# Mutating a nanobody at the helix and sheet face of a Roadblock/LAMTOR2 domain

The surface covered by this nanobody is a hydrophobic patch where an N-terminal helix lies against a β-sheet, bordered by loops bearing acidic and basic side chains. It belongs to a Roadblock/LAMTOR2 domain-containing protein from Agaricomycetes. All structures, and every gain or loss of binding described here, come from computation and have not been checked by experiment.

Target sequence: MSPELEQTLTLLASHRSVLGYILLSRGQPVSIIRHSGVVFDGEQGRKYAHAIARIVESVRVGLEEDDVRFMRIRTRRHEIMISPDERYLLAVLHDPTAT

Starting nanobody sequence: EVQLLESGGGLVQPGGSLRLSCAASGFTFSSYDMSWVRQAPGKGPEWVSGIYGSSGSTYYADSVKGRFTISRDNSKNTLYLQMNSLRAEDTAVYYCAKVMLLQPGLGVVTYRGQGTLVTVSS

This is the structural model for those sequences.
Amino acid sequence: MSPELEQTLTLLASHRSVLGYILLSRGQPVSIIRHSGVVFDGEQGRKYAHAIARIVESVRVGLEEDDVRFMRIRTRRHEIMISPDERYLLAVLHDPTAT
Amino acid sequence: EVQLLESGGGLVQPGGSLRLSCAASGFTFSSYDMSWVRQAPGKGPEWVSGIYGSSGSTYYADSVKGRFTISRDNSKNTLYLQMNSLRAEDTAVYYCAKVMLLQPGLGVVTYRGQGTLVTVSS
């Protein structure tokens, strides 16, 4: 992981509205490279990793020829932003009501 | 392999202008958000500006707002930064960055170029 990625993830995690992030390598299965926030610790983090990978793959299959670059999923309590690229999947859980 | 090559830096007097360019290769340029980040001597990196790949929407740090303009030409795989009304505090190495996640005031950077030096001095 490059120093720039590590530094900018640290800055992201310092934002008041960010509850955590999880950075995954692309692979079968995906691997957790780094995470922040108690929501992503241990077994819960592994469950999120698999869920995020399934979500991204399901959208790719459903759209067949269009790779997703960004998704925002808003639930009753949180918002999760998912940013896939060639090497990584980044997911950020944040509270959209925390300003 | 992702490659980002900045150019256009140099020595300029206060109040002057420069235009930076960044030639991008090794990825589908039009699909990715991009940023400029700068690092002044003895300081940490500072996010300067970002541009979305999809919408072309732009964002600026307060320190440069109104003076700097980010733009892109997807047909040439090139990112630009037009810098006007330059000040001594703008002296830094300016880096082109491929961004994984772009939010106002922040870009999560996966790749960065080698940079181009801008010196603003009387």
């Amino acid at each position: 992981m490059s120093p720039e990625l590590e530094q900018t993830l640290t800055l992201l995690a310092s934002h008041r509205s960010v509850l955590g992030y999880i950075l995954l390598s692309r692979g079968q299965p995906v691997s957790i490279i780094r995470h922040s926030g108690v929501v992503f610790d241990g077994e819960q983090g592994r469950k999120y990793a698999h869920a995020i990978a399934r979500i991204v793959e399901s959208v790719r299959v459903g759209l067949e020829e269009d790779d997703v670059r960004f998704m925002r999923i808003r639930t009753r309590r949180h918002e999760i932003m998912i940013s896939p690229d060639e090497r990584y999947l980044l997911a950020v859980l944040h509270d959209p009501t925390a300003t | 392999e992702v490659q980002l090559l900045e150019s256009g830096g140099g020595l300029v007097q206060p109040g002057g202008s420069l235009r930076l360019s960044c030639a991008a290769s090794g990825f589908t340029f039009s699909s990715y958000d991009m940023s400029w980040v700068r690092q002044a001597p003895g300081k940490g990196p500072e996010w300067v500006s970002g541009i979305y790949g999809s919408s072309g929407s732009t964002y600026y740090a307060d320190s440069v707002k109104g003076r700097f303009t980010i733009s892109r030409d997807n047909s040439k795989n090139t990112l630009y930064l037009q810098m006007n009304s330059l000040r001594a505090e703008d002296t830094a190495v300016y880096y082109c960055a491929k961004v994984m996640l772009l939010q106002p005031g922040l870009g999560v950077v996966t790749y960065r170029g080698q940079g181009t030096l801008v010196t603003v001095s009387s």

Residues are numbered sequentially along each chain, without an antibody numbering scheme. At the start, CDR3 supplies most of the interface. Binder M100, L101, L106 and V108 cover the hydrophobic patch, V109 forms backbone hydrogen bonds with the helix, and K98 pairs with target D85 and E86. From the framework, P45 rests on target Q7 and R112 forms a salt bridge with target E4. Each step mutates the working design, the best sequence so far, and is compared with it.

## Step 1: S31->Q and L106->N

Predicted affinity falls sharply with S31->Q and L106->N. Binder S31 originally lies against target R69, and L106 against target L12, but the variant cannot be placed reliably. A polar amide is probably a poor partner for that leucine, although the two mutations are not separated.

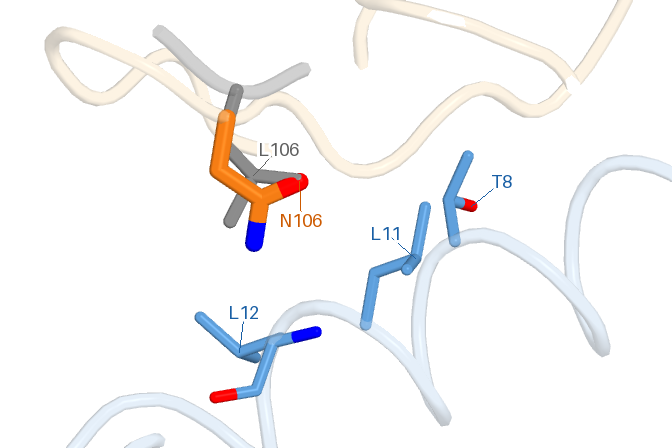
L106->N beside target T8, L11 and L12, with the old side chain gray, the new one orange and target residues blue. Dashes in these pictures mark polar contacts in a single prediction; the description keeps to bonds found in a majority of the models.

## Step 2: V109->P, T110->K and Y111->E

Together, V109->P, T110->K and Y111->E are strongly disfavored by the calculation, and no dependable complex emerges. Binder T110 and Y111 contribute little contact beforehand, whereas the V109 backbone hydrogen-bonds to target L5 and T8. Proline lacks an amide hydrogen and restricts the backbone, making it a plausible cause.

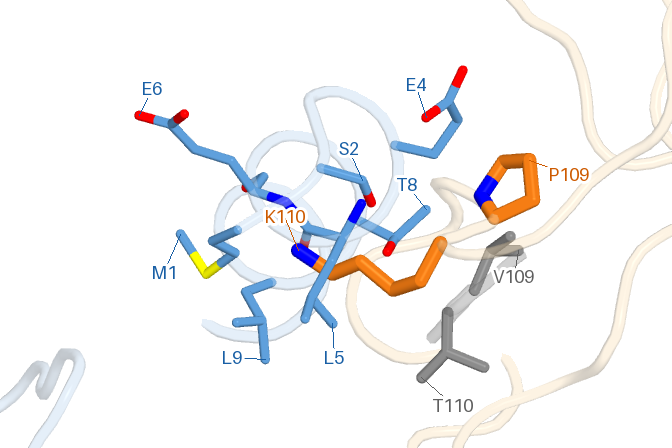
V109->P and T110->K, overlaid on the earlier pose, near target E4, L5 and T8.

## Step 3: F27->L, L101->M and L106->F

With F27->L, L101->M and L106->F, predicted affinity rises, and all three enter the working design. Binder position 27 makes no stable contact in either form. F106 reaches beyond target L12 to H15, V18 and M81. M101 gives up the leucine's contacts with target F70, M81 and L90, while neighboring L102 settles onto F70, M81 and V92. This rearrangement may fit the sheet better, but no single mutation can be credited.

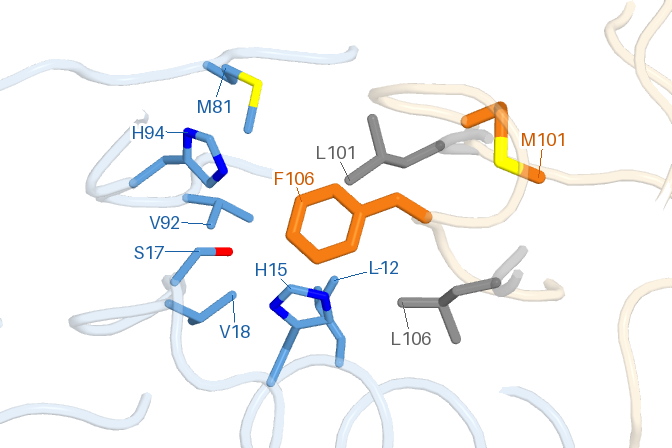
L106->F and L101->M with target L12, H15, V18, M81 and V92.

## Step 4: S54->Y, L102->F and G107->K

The combination of S54->Y, L102->F and G107->K is predicted to be damaging. Binder positions 54 and 107 are marginal to the interface, but L102 sits among target L12, F70, M81, S83 and V92. F102 holds none of these contacts, suggesting that the ring does not fit there. The salt bridge from binder K98 to target E86 also disappears.

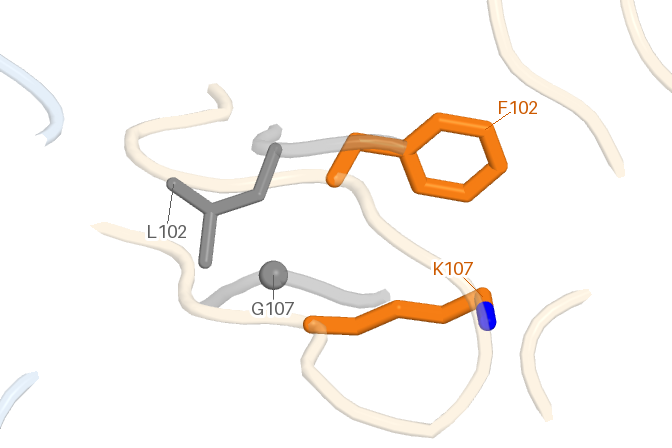
L102->F and G107->K, with the old binder overlaid on the new pose and no target residue close enough to draw.

## Step 5: K98->N

K98->N alone causes a large fall in predicted affinity. The lysine bridges target D85 and E86, and without it the model finds no convincing binding mode. Asparagine is shorter and neutral, so it presumably can neither reach this acidic loop as well nor balance its charge.

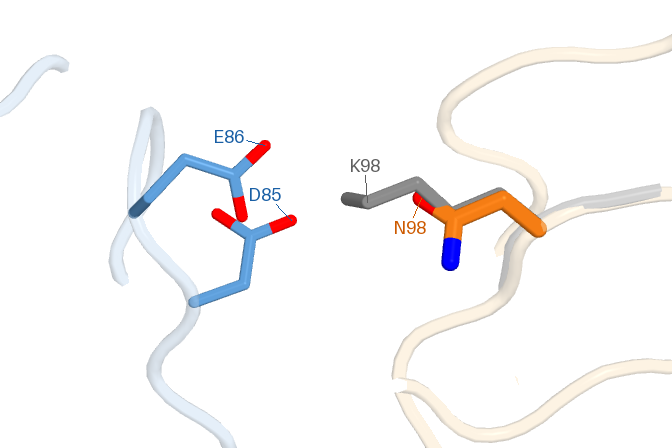
K98->N, overlaid on the earlier pose, opposite target D85 and E86.

## Step 6: V109->W

The calculation disfavors V109->W. Tryptophan reaches target L11 and hydrogen-bonds to E4, but the backbone bond to L5 is lost, as are the salt bridges of binder K98. Accommodating the indole appears to disturb CDR3 at a cost that the new helix contacts do not repay.

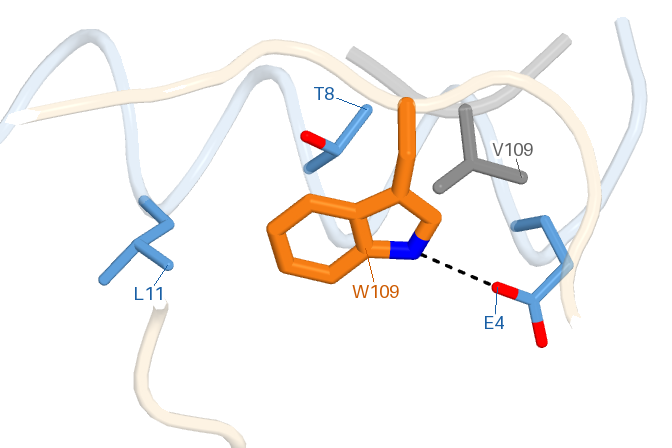
V109->W beside target E4, T8 and L11.

## Step 7: K98->N and L102->V

Pairing K98->N with L102->V is predicted to be severely damaging and leaves the binder's placement uncertain. Removing the lysine that pairs with target D85 and E86 is enough to do this, as step 5 shows. Valine may also reach less deeply toward the sheet, but its own effect cannot be read here.

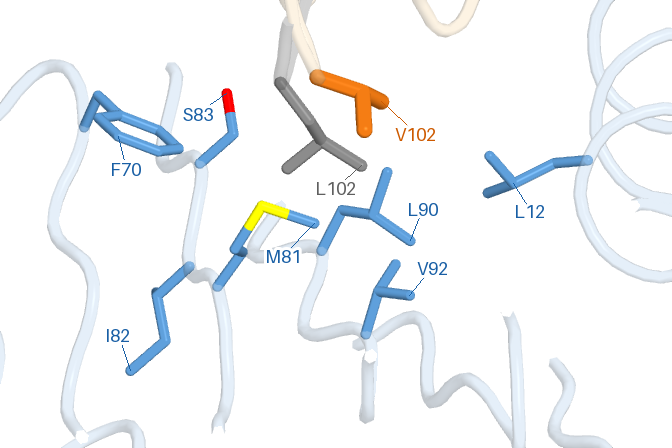
L102->V, overlaid on the earlier pose, among target F70, M81, L90 and V92.

## Step 8: V108->Y

Predicted affinity drops steeply with V108->Y. The valine nestles among target L5, T8, L9 and L90, where helix meets sheet, and the tyrosine variant yields no trustworthy pose. This recess is probably too tight for a large ring with a polar tip.

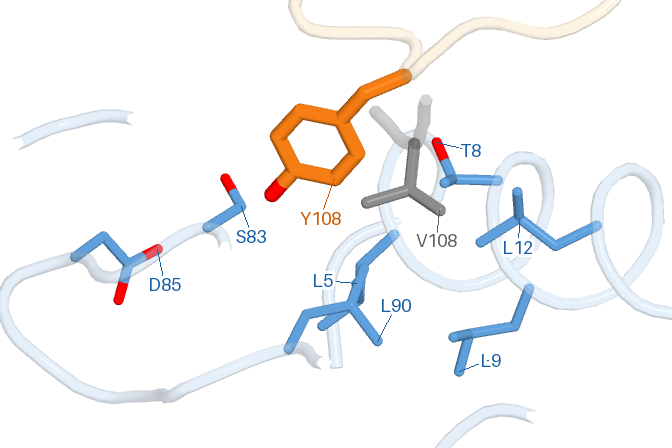
V108->Y among target L5, T8, L9, L12 and L90.

## Step 9: Q103->G, G107->P and V109->T

The calculation strongly disfavors Q103->G, G107->P and V109->T, giving no well-defined complex. Glycine removes the side chain that lies on target M81, proline constrains the loop, and threonine adds polarity where valine meets target E4 and T8. Any of these could contribute.

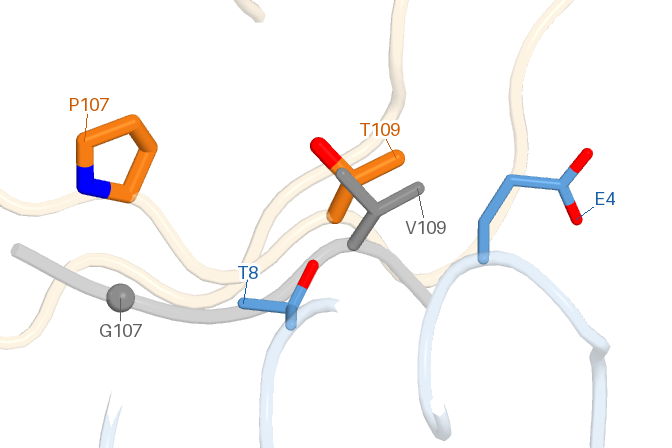
V109->T and G107->P near target E4 and T8.

## Step 10: M100->Y and Q103->Y

Introducing M100->Y and Q103->Y greatly lowers predicted affinity. In the working design, M100 fits against target D85, Y88 and L90, and Q103 against M81. The variant's contacts are too uncertain to interpret, but rigid rings may crowd sites that accept flexible chains.

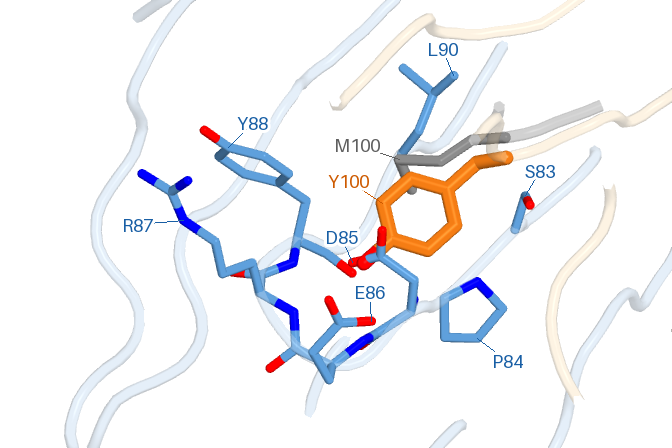
M100->Y, overlaid on the earlier pose, near target S83, D85, Y88 and L90.

## Step 11: M100->L and V108->P

M100->L with V108->P is predicted to be highly damaging. Binder L100 retains the methionine's contacts with target D85, Y88 and L90. P108 keeps target L9 and L90 but loses L5 and T8, and binder L102, Q103 and F106 also shed contacts. The reduced helix coverage points to proline as the likelier cause.

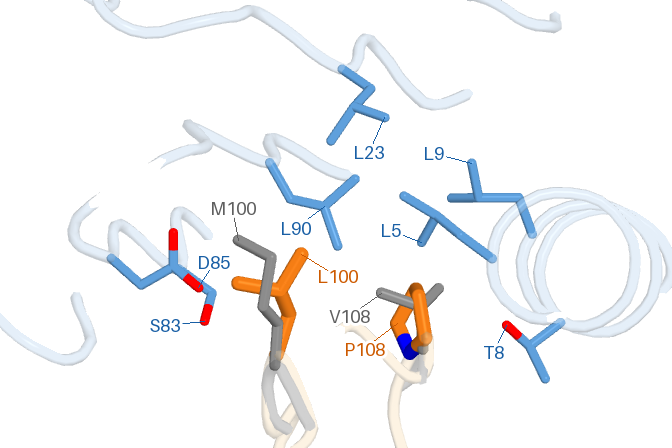
M100->L and V108->P with target L5, T8, L9, D85 and L90.

## Step 12: Q103->V

Predicted affinity falls with Q103->V. Valine loses the glutamine's contact with target M81, and binder L102 leaves target F70, M81 and V92 as M101 moves onto the sheet. A β-branched residue here may alter the loop's shape and unseat its neighbor.

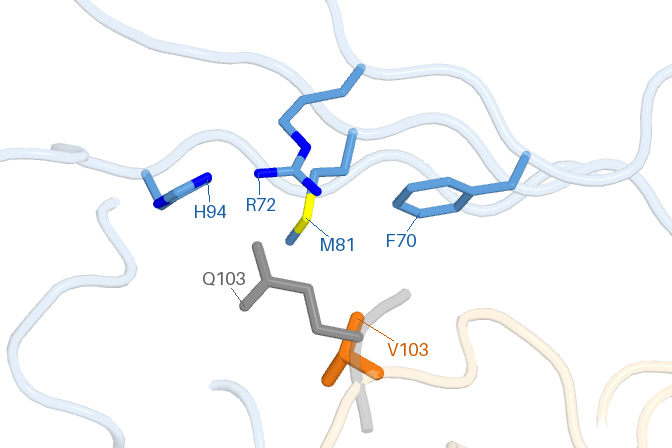
Q103->V near target F70, R72, M81 and H94.

## Step 13: L102->F, G107->D and V109->K

The set L102->F, G107->D and V109->K is disfavored by the calculation. Binder K109 preserves the backbone bonds to target L5 and T8, and D107 only grazes T8. As in step 4, F102 loses the leucine's hydrophobic contacts and binder K98 parts from target E86. The recurrence implicates phenylalanine, without isolating it.

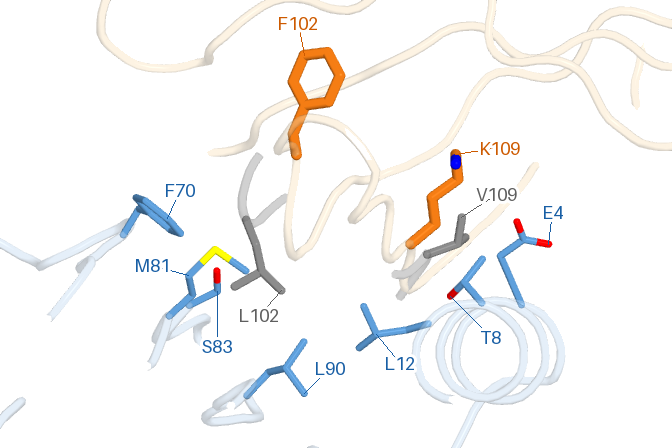
V109->K and L102->F with target E4, T8, F70 and M81.

## Step 14: F106->L

The reversion F106->L is predicted to be advantageous and joins L27 and M101 in the working design. Leucine keeps target L12, H15 and V18 while releasing M81, so the contacts alone do not explain the gain. The smaller side chain may simply sit more comfortably. By inference, the benefit in step 3 comes from F27->L, L101->M or both.

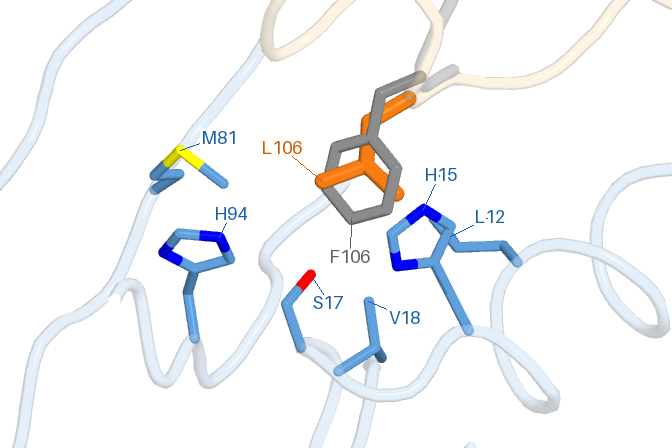
F106->L beside target L12, H15, V18 and M81.

## Step 15: Q103->Y and L106->F

A large fall in predicted affinity follows Q103->Y and L106->F. Binder Q103 now only brushes the target, whereas Y103 lies against M81 and hydrogen-bonds to H94. However, position 106 loses target V18, L102 loses F70 and V108 loses T8. Undoing step 14 probably accounts for part of the fall, and the two rings may also displace the loop.

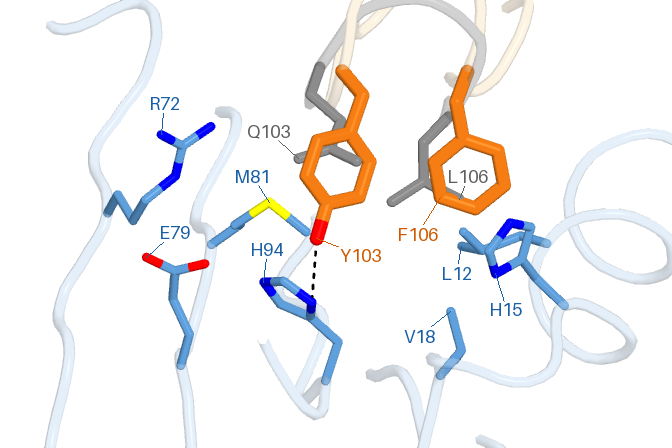
L106->F and Q103->Y with target L12, H15, M81 and H94.

## Step 16: M100->R

M100->R lowers predicted affinity. Arginine trades packing against target D85, Y88 and L90 for a hydrogen bond to S83. The binder shifts, and its K98 loses the salt bridge to D85. Despite the nearby acidic loop, this position seems better served by a nonpolar chain.

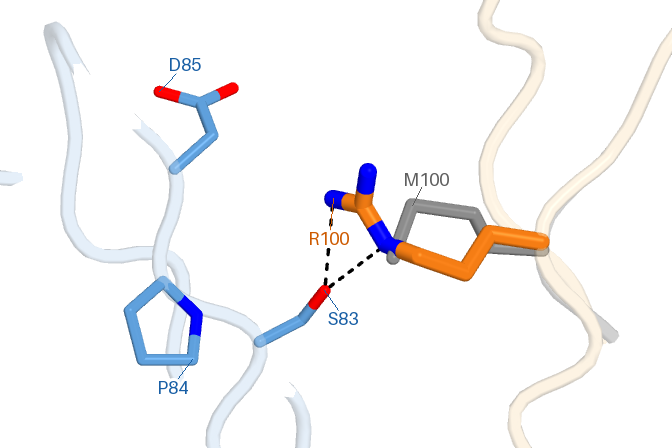
M100->R near target S83, P84 and D85, with the old binder overlaid on the new pose.

## Step 17: Q103->D

Q103->D is predicted to be damaging. Aspartate turns a glancing contact with target R72 into a salt bridge, while binder P45 loses target L11. These changes do not clearly explain the result, though the cost of desolvating a carboxylate near the hydrophobic patch may exceed what the ion pair returns.

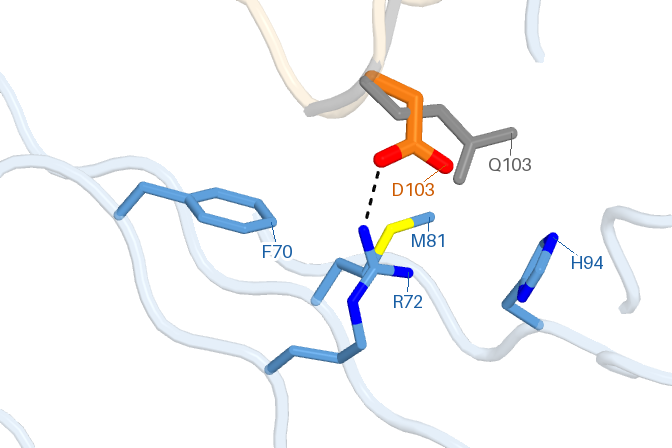
Q103->D near target F70, R72, M81 and H94.

## Step 18: D33->S, V108->T and V109->I

Combined, D33->S, V108->T and V109->I are heavily disfavored by the calculation, which settles on no reliable pose. Binder D33 has no lasting target contact, and isoleucine keeps position 109 hydrophobic. Threonine at 108 would put a hydroxyl among target L5, L9, L12 and L90, a plausible penalty that is not tested alone.

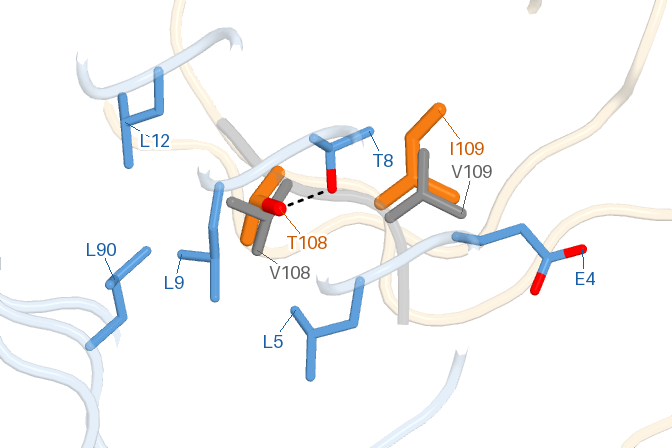
V108->T and V109->I with target L5, T8, L9, L12 and L90.

## Step 19: M100->L and Y111->E

Predicted affinity rises with M100->L and Y111->E, and both are kept. Binder L100 holds target D85 and L90 and exchanges Y88 for S83. Where Y111 has no stable partner, E111 forms a salt bridge with target R87. Either mutation may supply the gain. Their acceptance here suggests that the losses in steps 2 and 11 stem from the accompanying mutations, which include a proline in each case.

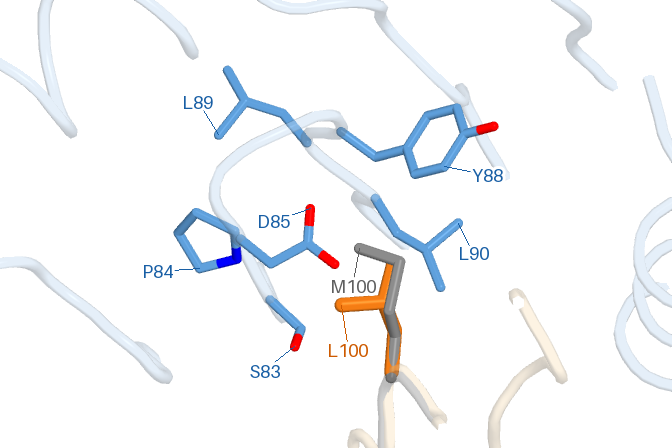
M100->L beside target S83, D85, Y88 and L90.

## The final design and what the target favors

The best design is that of step 19, which carries F27->L, M100->L, L101->M and Y111->E. Its predicted affinity is far above that of the start, and its interface is modelled with confidence.

Final nanobody sequence: EVQLLESGGGLVQPGGSLRLSCAASGLTFSSYDMSWVRQAPGKGPEWVSGIYGSSGSTYYADSVKGRFTISRDNSKNTLYLQMNSLRAEDTAVYYCAKVLMLQPGLGVVTERGQGTLVTVSS

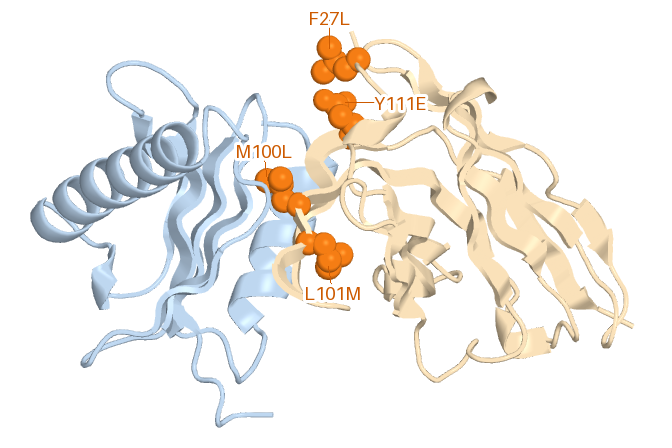
The final complex, with the target pale blue, the binder pale orange and side chains that differ from the start shown as orange spheres.

The predictions favor a CDR3 that covers the hydrophobic patch with aliphatic side chains of modest size. Binder L102 lies on the sheet around target F70, M81 and V92, and V108 fills the junction of helix and sheet. Leucine suits position 106, against target L12, H15 and V18, and leucine or methionine suits position 100, against L90. Valine at 109 supports the backbone hydrogen bonds to target L5 and T8.

Around this core, the favored design matches charges at the rim: binder K98 with target D85 and E86, E111 with R87, and R112 with E4. The evidence is strongest for K98, since E111 is never tested alone and R112 is never varied.

The calculations argue against removing that lysine, placing large rings at 108 or 109, putting arginine at 100, or replacing Q103 with valine or aspartate. Less directly, from combined mutations, they discourage aromatic residues at 100, 102 and 103, polar residues at 106 and 108, and proline at 107 to 109. An added hydrogen bond or salt bridge does not by itself raise predicted affinity, and appears unlikely to help when it comes at the expense of the aliphatic core.